A phenylalanine on a strand of small nuclear ribonucleoprotein E, followed directly by two acidic residues, marks a site where nonpolar and charged surfaces meet. The binder for this target is a helical miniprotein of 87 residues.

Target sequence: MAYRGQGQKVQKVMVQPINLIFRYLQNRSRISVWLYEQVNMRIEGCIIGFDEYMNLVLDDAEEVHMKTKNRKPLGRIMLKGDNITLLQSVSN

Starting binder: SPSPPDEEERARRVMRKVAERLAKHDAELADLFRRITNSNDAEEILRLMDRFEELAPRRLKSRRGKKIARQASFLLSMIREEIRKMQ

Folding the sequences together gives this model.
């Protein structure tokens, strides 16, 4: 077991997972949603609701084609949780 | 705009219900999920998430089990992404 050497940065980052999660709703964070068994397209949108089955309500949603990067506006939609695998924040 | 206490209570309810659904399939995964959502240590959270993602596909083989695993992982990805932004 190696000890931590001198100069190790502060190791403990304090977080509250509950606060991180509800801030998505509070901030209407824009997310990119990866779809189950669909690699050619993702859905982006501002999250405004979700439940324990990960059914999502997204506002200002868009289809994003991964090869062409073409975008198709969808407005406000609901995504069924069965079709979702992963979330990422949209980097702007 | 909704008040923060209402949204916090909704998020707590969702986390609790996901843990309950996991427990119907695998107690260890449910325990990992609860430990993740109740920890205040980012390094511990990330380590437990890695363990959850490693263990879940080996333990949950049924259609329903795979579904709850995906739904739990989605919720955990929200937490992971926010921790990443703090780095």
């Amino acid at each position: 077991m190696a000890y931590r050497g001198q100069g190790q940065k502060v190791q403990k980052v304090m977080v509250q997972p509950i606060n991180l999660i509800f801030r998505y709703l509070q901030n209407r964070s824009r997310i990119s949603v990866w779809l189950y068994e669909q690699v050619n397209m993702r859905i982006e949108g501002c999250i405004i609701g979700f439940d324990e089955y990960m059914n999502l309500v997204l506002d200002d949603a868009e289809e994003v084609h991964m090869k062409t990067k073409n975008r198709k506006p969808l407005g406000r939609i609901m995504l069924k949780g069965d079709n979702i695998t992963l979330l990422q924040s949209v980097s702007n | 705009s909704p008040s923060p206490p209402d949204e916090e209570e909704r998020a707590r309810r969702v986390m609790r219900k996901v843990a309950e659904r996991l427990a119907k399939h695998d107690a260890e995964l449910a325990d990992l999920f609860r430990r993740i959502t109740n920890s205040n240590d980012a390094e511990e959270i990330l380590r437990l998430m890695d363990r959850f993602e490693e263990l879940a596909p080996r333990r949950l083989k049924s259609r329903r089990g795979k579904k709850i695993a995906r739904q739990a992982s989605f919720l955990l990805s929200m937490i992971r992404e926010e921790i990443r932004k703090m780095q």

All structures and outcomes here are computed, and none has been tested at the bench. Each round changes the parent sequence, meaning the best binder so far, and is judged against it.

## Round 1: Asp41Phe

Binder Asp41 lies in a loop and grazes target Lys12, Val13 and Val15. What does Asp41Phe do?

Prediction: The modelled interface stays about the same, so the parent sequence stands. The ring rests on target Lys12 and Met14, but binder Asn40 loses Met14, suggesting that one contact simply replaces another.

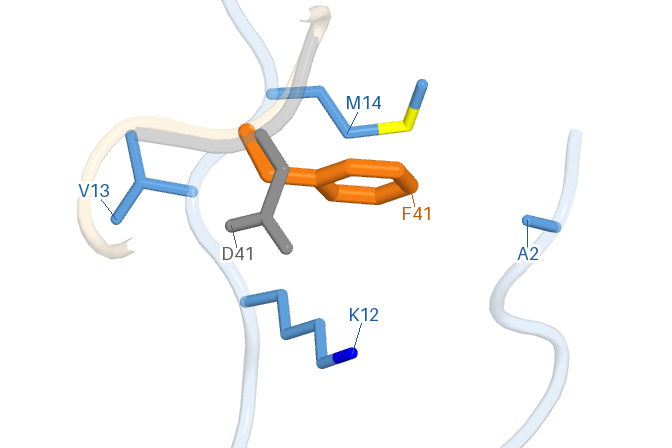
Asp41Phe near target Lys12, Val13 and Met14, with the old side chain gray, the new one orange and target residues blue. Each close-up shows one of several predicted models, with close polar atoms joined by dashes; the text follows the consensus of the predictions, so the two can differ.

## Round 2: Glu81Gly

Glu81, in the binder's fourth helix, hydrogen-bonds to target Ser89. What follows from Glu81Gly?

Prediction: Little changes, and the parent sequence stays. Glycine makes no lasting target contact, and some packing shifts elsewhere. The bond to Ser89 appears dispensable, perhaps because water can replace it.

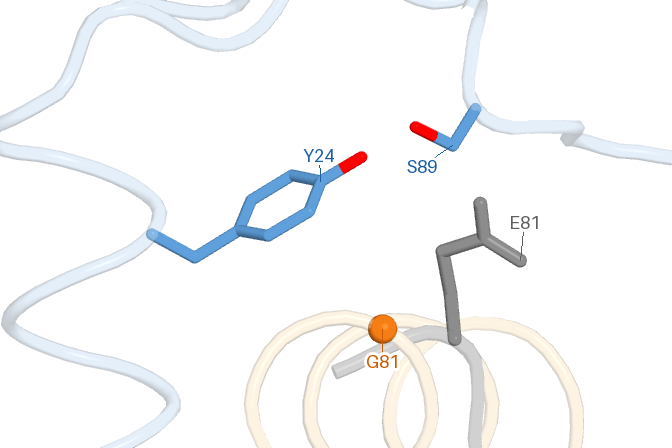
Glu81Gly beside target Tyr24 and Ser89.

## Round 3: Met15Phe + Lys17Gln + Ile83Phe

In the binder's first helix, Met15 touches target Ile18 and Ile21, and Lys17 touches target Glu52. Binder Ile83 skims target Val15 and Leu20. How does Met15Phe + Lys17Gln + Ile83Phe fare?

Prediction: The modelled interface deteriorates, and the changes are dropped. The binder cannot be placed reliably, leaving its new contacts unknown. Rigid rings may crowd the target helix, but no single change can be blamed.

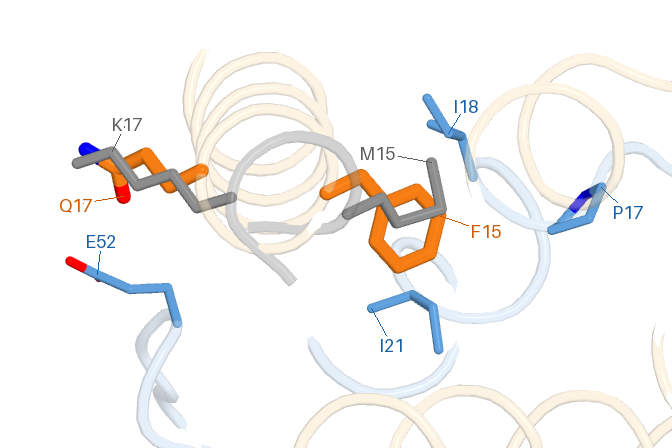
Met15Phe and Lys17Gln with target Ile18, Ile21 and Glu52.

## Round 4: Arg70Tyr + Met78Val + Glu82Ile

Along the binder's fourth helix, Arg70 brushes target Tyr36, Asp82, Ile84 and Thr85. Binder Met78 meets target Tyr24 and Phe50, and binder Glu82 meets target Leu20 and Tyr24. What comes of Arg70Tyr + Met78Val + Glu82Ile?

Prediction: This set is discarded because the modelled interface deteriorates. No dependable arrangement emerges to explain why. Valine and isoleucine branch near the backbone and might lack the reach of the residues they replace.

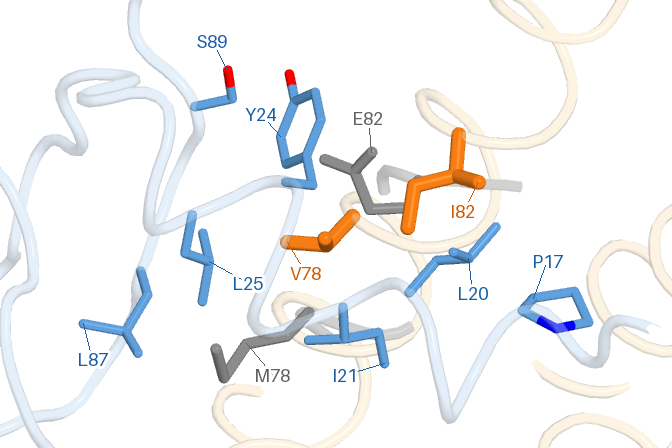
Met78Val and Glu82Ile among target Leu20, Ile21 and Tyr24.

## Round 5: Lys17Leu

Binder Lys17 lies against target Glu52. Does Lys17Leu make a difference?

Prediction: The modelled interface holds roughly level, and the parent sequence remains. Leucine still touches target Glu52, while binder Arg13 forms a salt bridge to it, possibly compensating for the lost charge.

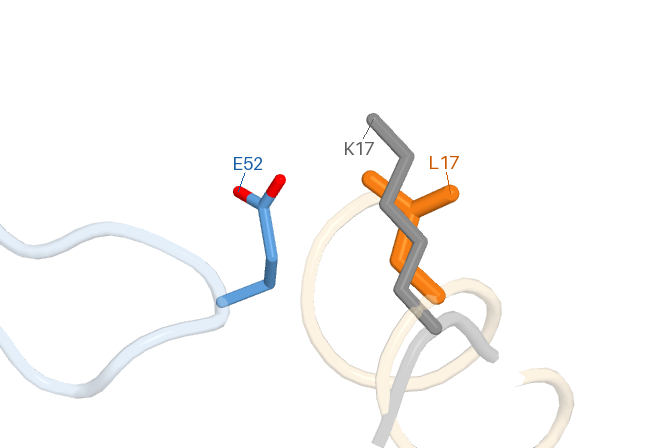
Lys17Leu next to target Glu52.

## Round 6: Val14Asp + Gln87Met

Binder Val14 contacts target Phe50, Asp51 and Glu52, and the binder's terminal Gln87 just reaches target Val13. What is the effect of Val14Asp + Gln87Met?

Prediction: There is no clear shift, and neither change is kept. The aspartate sits near the like charge of target Glu52, while the methionine settles on target Val13. A cost and a gain may cancel, or both may be small.

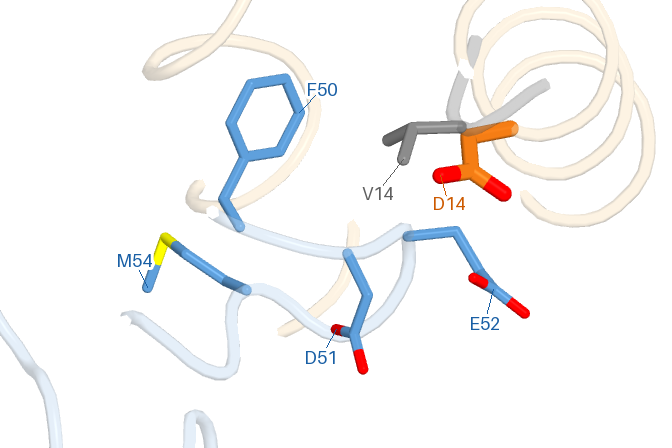
Val14Asp facing target Phe50, Asp51 and Glu52.

## Round 7: Ile79Val + Lys85Trp

In the binder's fourth helix, Ile79 rests on target Pro17 and Ile21, and Lys85 grazes target Ser89. How does Ile79Val + Lys85Trp compare?

Prediction: The modelled interface deteriorates, so the parent sequence is retained. The complex is too uncertain for contacts to be read. Valine could leave a gap against the target helix, though the bulky tryptophan could equally be responsible.

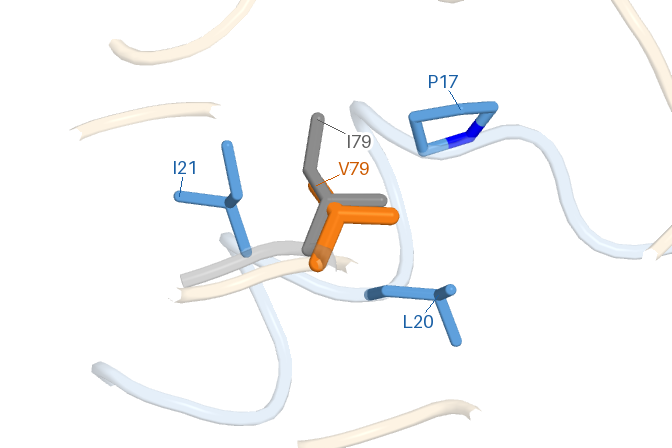
Ile79Val against target Pro17, Leu20 and Ile21.

## Round 8: Ala11Ile

Ala11, in the binder's first helix, touches target Ile21 and Phe22. What happens with Ala11Ile?

Prediction: The modelled interface improves greatly, and this variant becomes the parent sequence. Isoleucine keeps both contacts and adds target Ile18, probably filling nonpolar space that a methyl group leaves open. Elsewhere, binder Arg70 gains a hydrogen bond to the backbone of target Thr85, and several packing contacts come or go. Since this change is made alone, the gain belongs to it.

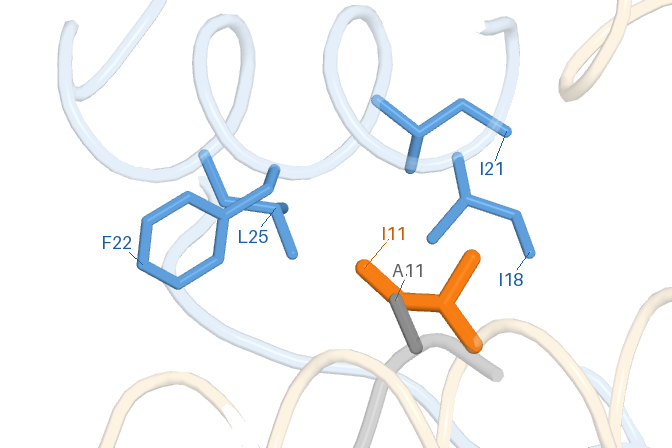
Ala11Ile among target Ile18, Ile21, Phe22 and Leu25.

## Round 9: Glu7Trp

One helical turn earlier, binder Glu7 leans on target Phe22. What does Glu7Trp bring?

Prediction: The modelled interface is essentially unmoved, and tryptophan is not adopted. It touches the same phenylalanine and finds no further partner for its large ring.

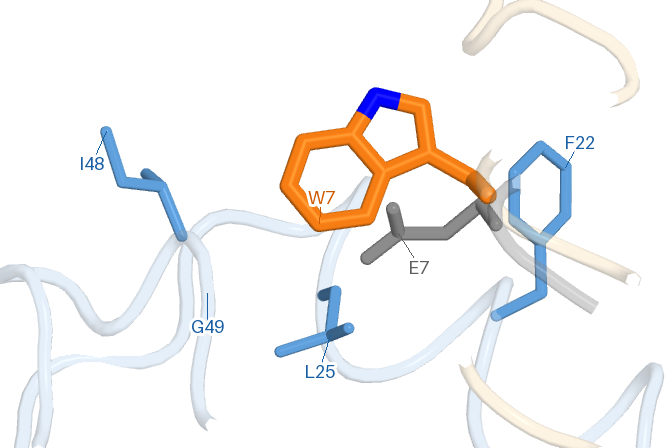
Glu7Trp near target Phe22 and Leu25.

## Round 10: Glu7Met

Binder Glu7 still sits against target Phe22. How does a flexible nonpolar side chain, Glu7Met, perform?

Prediction: The result is about even, so glutamate stays. Methionine also contacts only Phe22. Three very different side chains fare alike, which suggests a tolerant position at the rim.

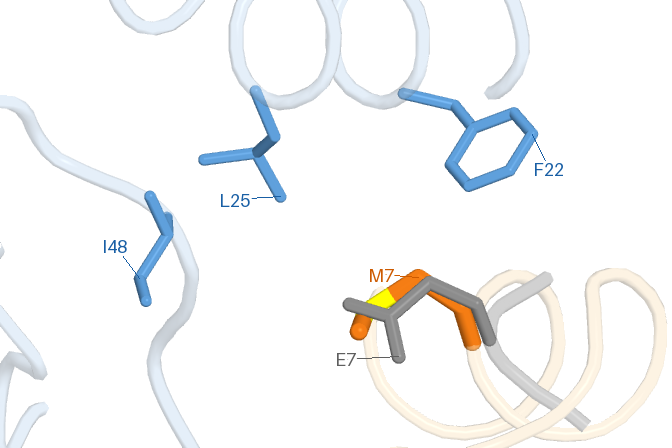
Glu7Met with target Phe22, Leu25 and Ile48.

## Round 11: Thr37Asp

Thr37, in the binder's second helix, lightly touches target Pro17. Does Thr37Asp matter?

Prediction: The modelled interface hardly responds, and the parent sequence stands. Aspartate only skims target Pro17 and Ile18, so its charge probably remains in water.

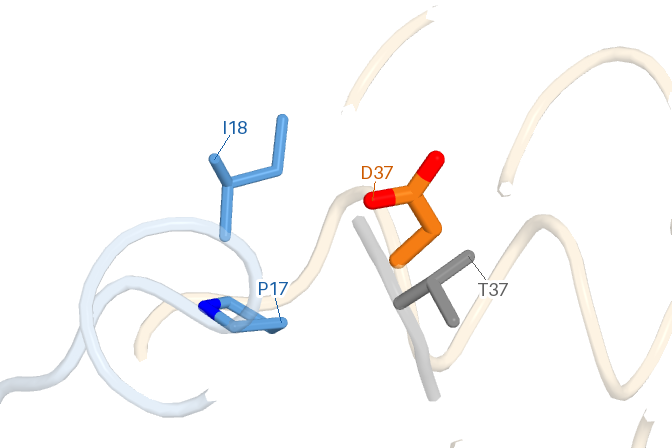
Thr37Asp beside target Pro17 and Ile18.

## Round 12: Glu82Ile + Arg84His

Binder Glu82 now lies along target Leu20, Arg23 and Tyr24 and hydrogen-bonds to target Asn27. Binder Arg84 has no lasting target contact. What results from Glu82Ile + Arg84His?

Prediction: The modelled interface deteriorates sharply, and the pair is dropped. Isoleucine retains target Leu20 and Tyr24 but loses Arg23 and the bond to Asn27. Losing these polar partners is the likelier cause, although the histidine, also out of contact, could affect the binder's own helix.

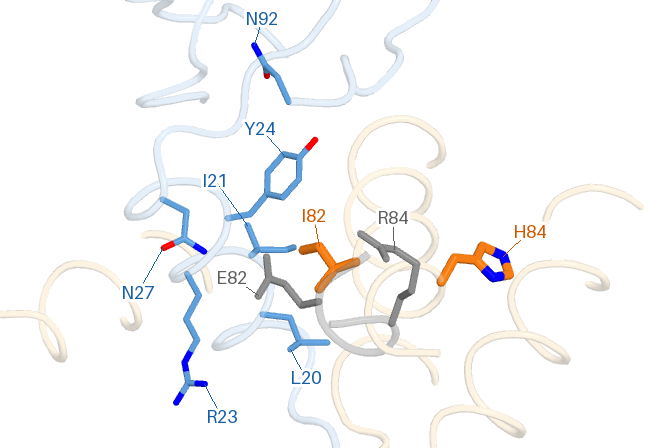
Glu82Ile + Arg84His with target Leu20, Arg23, Tyr24 and Asn27.

## Round 13: Arg12Ala + Gln71Phe + Phe74Met

Binder Arg12 touches target Ile18. In the binder's fourth helix, Gln71 meets target Met54, and Phe74 meets target Ile31, Ile47, Met54 and Leu87. Where does Arg12Ala + Gln71Phe + Phe74Met lead?

Prediction: All three enter the parent sequence, as the modelled interface improves. Binder Phe71 spans target Phe50 and Met54, binder Met74 reaches target Leu56 and Leu87, and the alanine only brushes target Ile18. Binder Glu8 also picks up target Asn19 and Phe22. A relocated ring with a flexible neighbour may fit the nonpolar strands better, but the contributions cannot be separated.

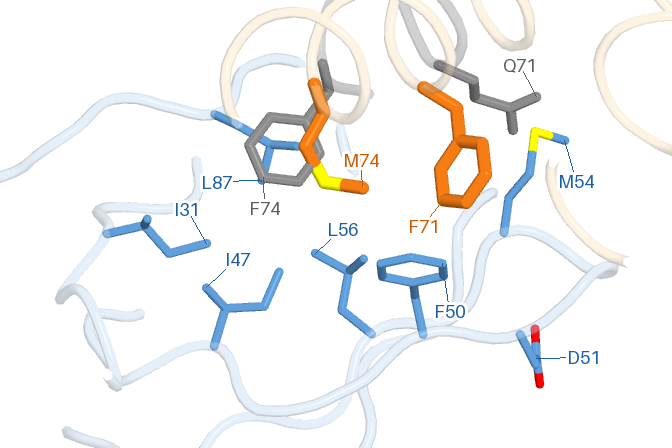
Gln71Phe and Phe74Met over target Phe50, Met54, Leu56 and Leu87.

## Round 14: Thr37Val + Arg63Tyr

Binder Thr37 and Arg63 make glancing contact with target Pro17 and Asp82, respectively. What does Thr37Val + Arg63Tyr do?

Prediction: The modelled interface remains comparable, and neither change is carried forward. Valine gains target Ile18, while tyrosine stays at the fringe of target Asp82. The added packing seems too peripheral to count.

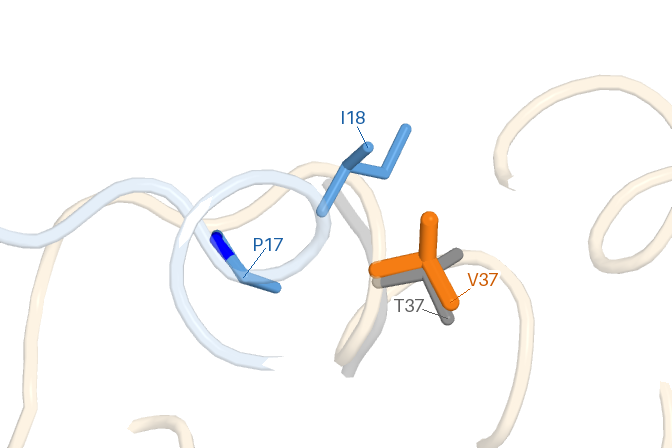
Thr37Val near target Pro17 and Ile18.

## Round 15: Ser39Tyr

Ser39, in a binder loop, grazes target Val15 and Pro17. How does Ser39Tyr fare?

Prediction: It roughly ties with the parent sequence, which stays. Tyrosine lies along target Met14, Val15 and Gln16. Binder Asp41 gains a hydrogen bond to the backbone of target Val13 but loses its salt bridge to target Lys12, so the effects may balance.

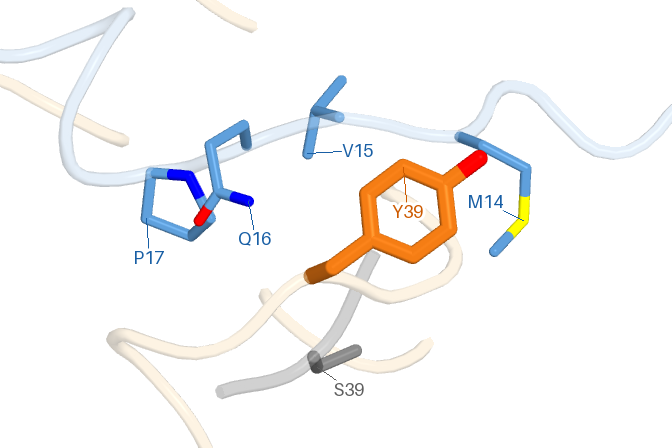
Ser39Tyr alongside target Met14, Val15, Gln16 and Pro17.

## Round 16: Arg10Met

Arg10, in the binder's first helix, hydrogen-bonds to the backbone of target Phe50. What follows from Arg10Met?

Prediction: The modelled interface holds about steady, and arginine remains. Methionine scarcely reaches Phe50, and binder Glu8 loses its packing against target Asn19 and Phe22. None of these contacts appears essential.

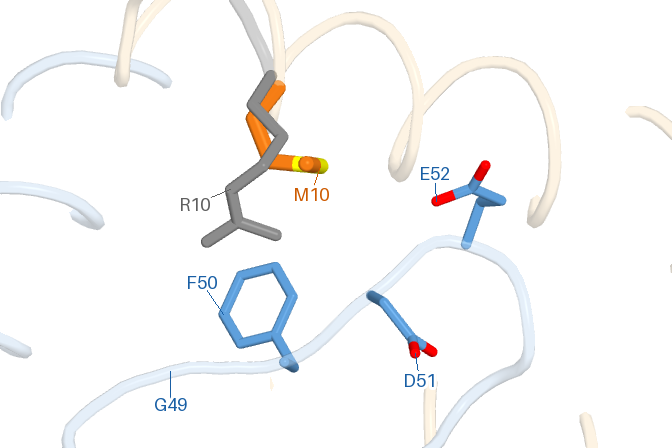
Arg10Met beside target Gly49, Phe50 and Asp51.

## Round 17: Leu32Ile + Arg70Leu

Leu32, in the binder's second helix, has no regular target partner. Binder Arg70 touches target Thr85 and hydrogen-bonds to the backbone of target Ile84. What is the effect of Leu32Ile + Arg70Leu?

Prediction: The modelled interface improves, and both changes join the parent sequence. Binder Leu70 gives up the hydrogen bond and nestles against target Met54, Ile84, Thr85 and Leu86. Binder Lys67 trades its salt bridge with target Asp82 for a bond to that residue's backbone. Burial of nonpolar surface plausibly explains the gain, though binder Ile32, still away from the target, may help through the fold.

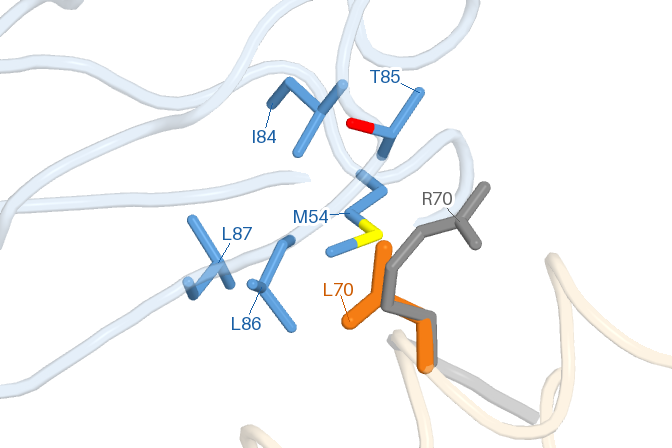
Arg70Leu among target Met54, Ile84, Thr85 and Leu86.

## Round 18: Phe71Arg + Met74Tyr + Glu82Thr

Binder Phe71 contacts target Phe50, Glu52 and Met54, and binder Met74 contacts target Phe50, Leu56 and Leu87. Binder Glu82 engages target Leu20, Arg23, Tyr24 and Asn27. How does Phe71Arg + Met74Tyr + Glu82Thr compare?

Prediction: With these changes the modelled interface deteriorates, and they are set aside. Arginine forms a salt bridge with target Asp82 and bonds to the backbone of target Tyr53. The new tyrosine meets target Ile47 and Leu87, and threonine keeps only target Leu20. The polar gains may not repay the lost contacts with target Phe50 and the target helix.

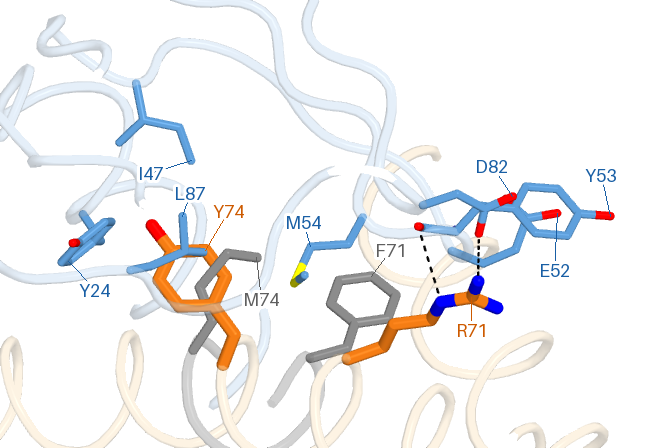
Phe71Arg and Met74Tyr with target Ile47, Tyr53, Met54, Asp82 and Leu87.

## Round 19: Glu8Tyr + Leu70Phe + Glu82Tyr

Binder Glu8 touches target Ile18 and Phe22 and bonds to Asn19. Binder Leu70 covers target Met54 and Ile84 through Leu86, while binder Glu82 meets target Leu20, Arg23, Tyr24 and Asn27. What comes of Glu8Tyr + Leu70Phe + Glu82Tyr?

Prediction: The modelled interface deteriorates by a wide margin, so the parent sequence stands. Binder Tyr8 preserves most of the old contacts. The new phenylalanine shifts toward target Leu87, leaving Met54 and Ile84, and binder Tyr82 bonds to the backbone of target Arg23 in place of Asn27. Either of these last two rings may fit poorly, but neither is tested alone.

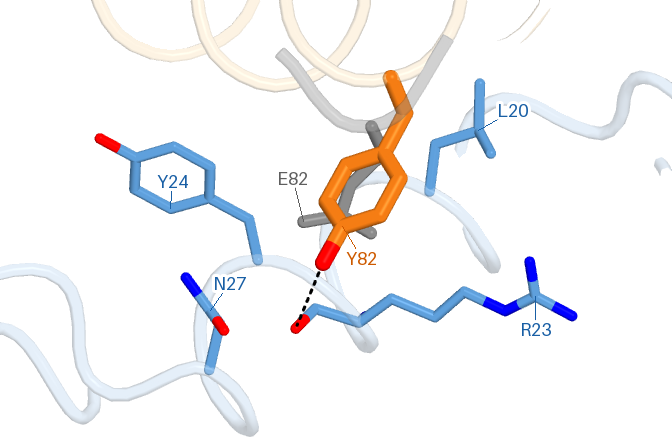
Glu82Tyr against target Leu20, Arg23, Tyr24 and Asn27.

## What the target favors

The best design carries Ala11Ile + Arg12Ala + Leu32Ile + Arg70Leu + Gln71Phe + Phe74Met. Its interface is confidently modelled and ranks far above that of the starting binder.

Best sequence: SPSPPDEEERIARVMRKVAERLAKHDAELADIFRRITNSNDAEEILRLMDRFEELAPRRLKSRRGKKIALFASMLLSMIREEIRKMQ

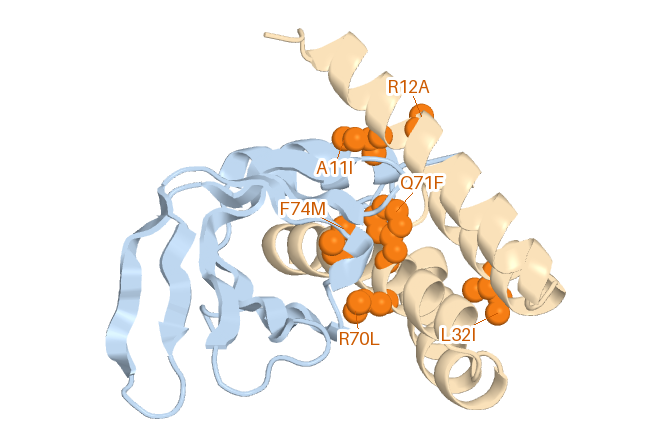
The whole final complex, with the target pale blue, the binder pale orange and side chains that differ from the start as orange spheres.

The predictions favor nonpolar packing on two target surfaces. On the target helix, Ile18, Ile21 and Phe22 are better served by isoleucine than alanine at binder position 11, the clearest single effect. Around target Phe50, Met54, Leu56 and Leu86, the favored binder combination is leucine at 70, phenylalanine at 71 and flexible methionine at 74, although each arrives with other changes.

The predictions also favor keeping binder Glu82, which reaches past target Leu20 and Tyr24 to Arg23 and Asn27. Every variant that replaces it fares worse, always alongside other changes. Less direct evidence supports retaining binder Met15, Met78 and Ile79 against the target helix, and avoiding aromatic rings at binder position 70 or arginine at 71 with tyrosine at 74. Binder positions 7, 10, 17, 37, 39, 41 and 81 tolerate the changes tried, but extra bulk or contact there brings no clear predicted benefit.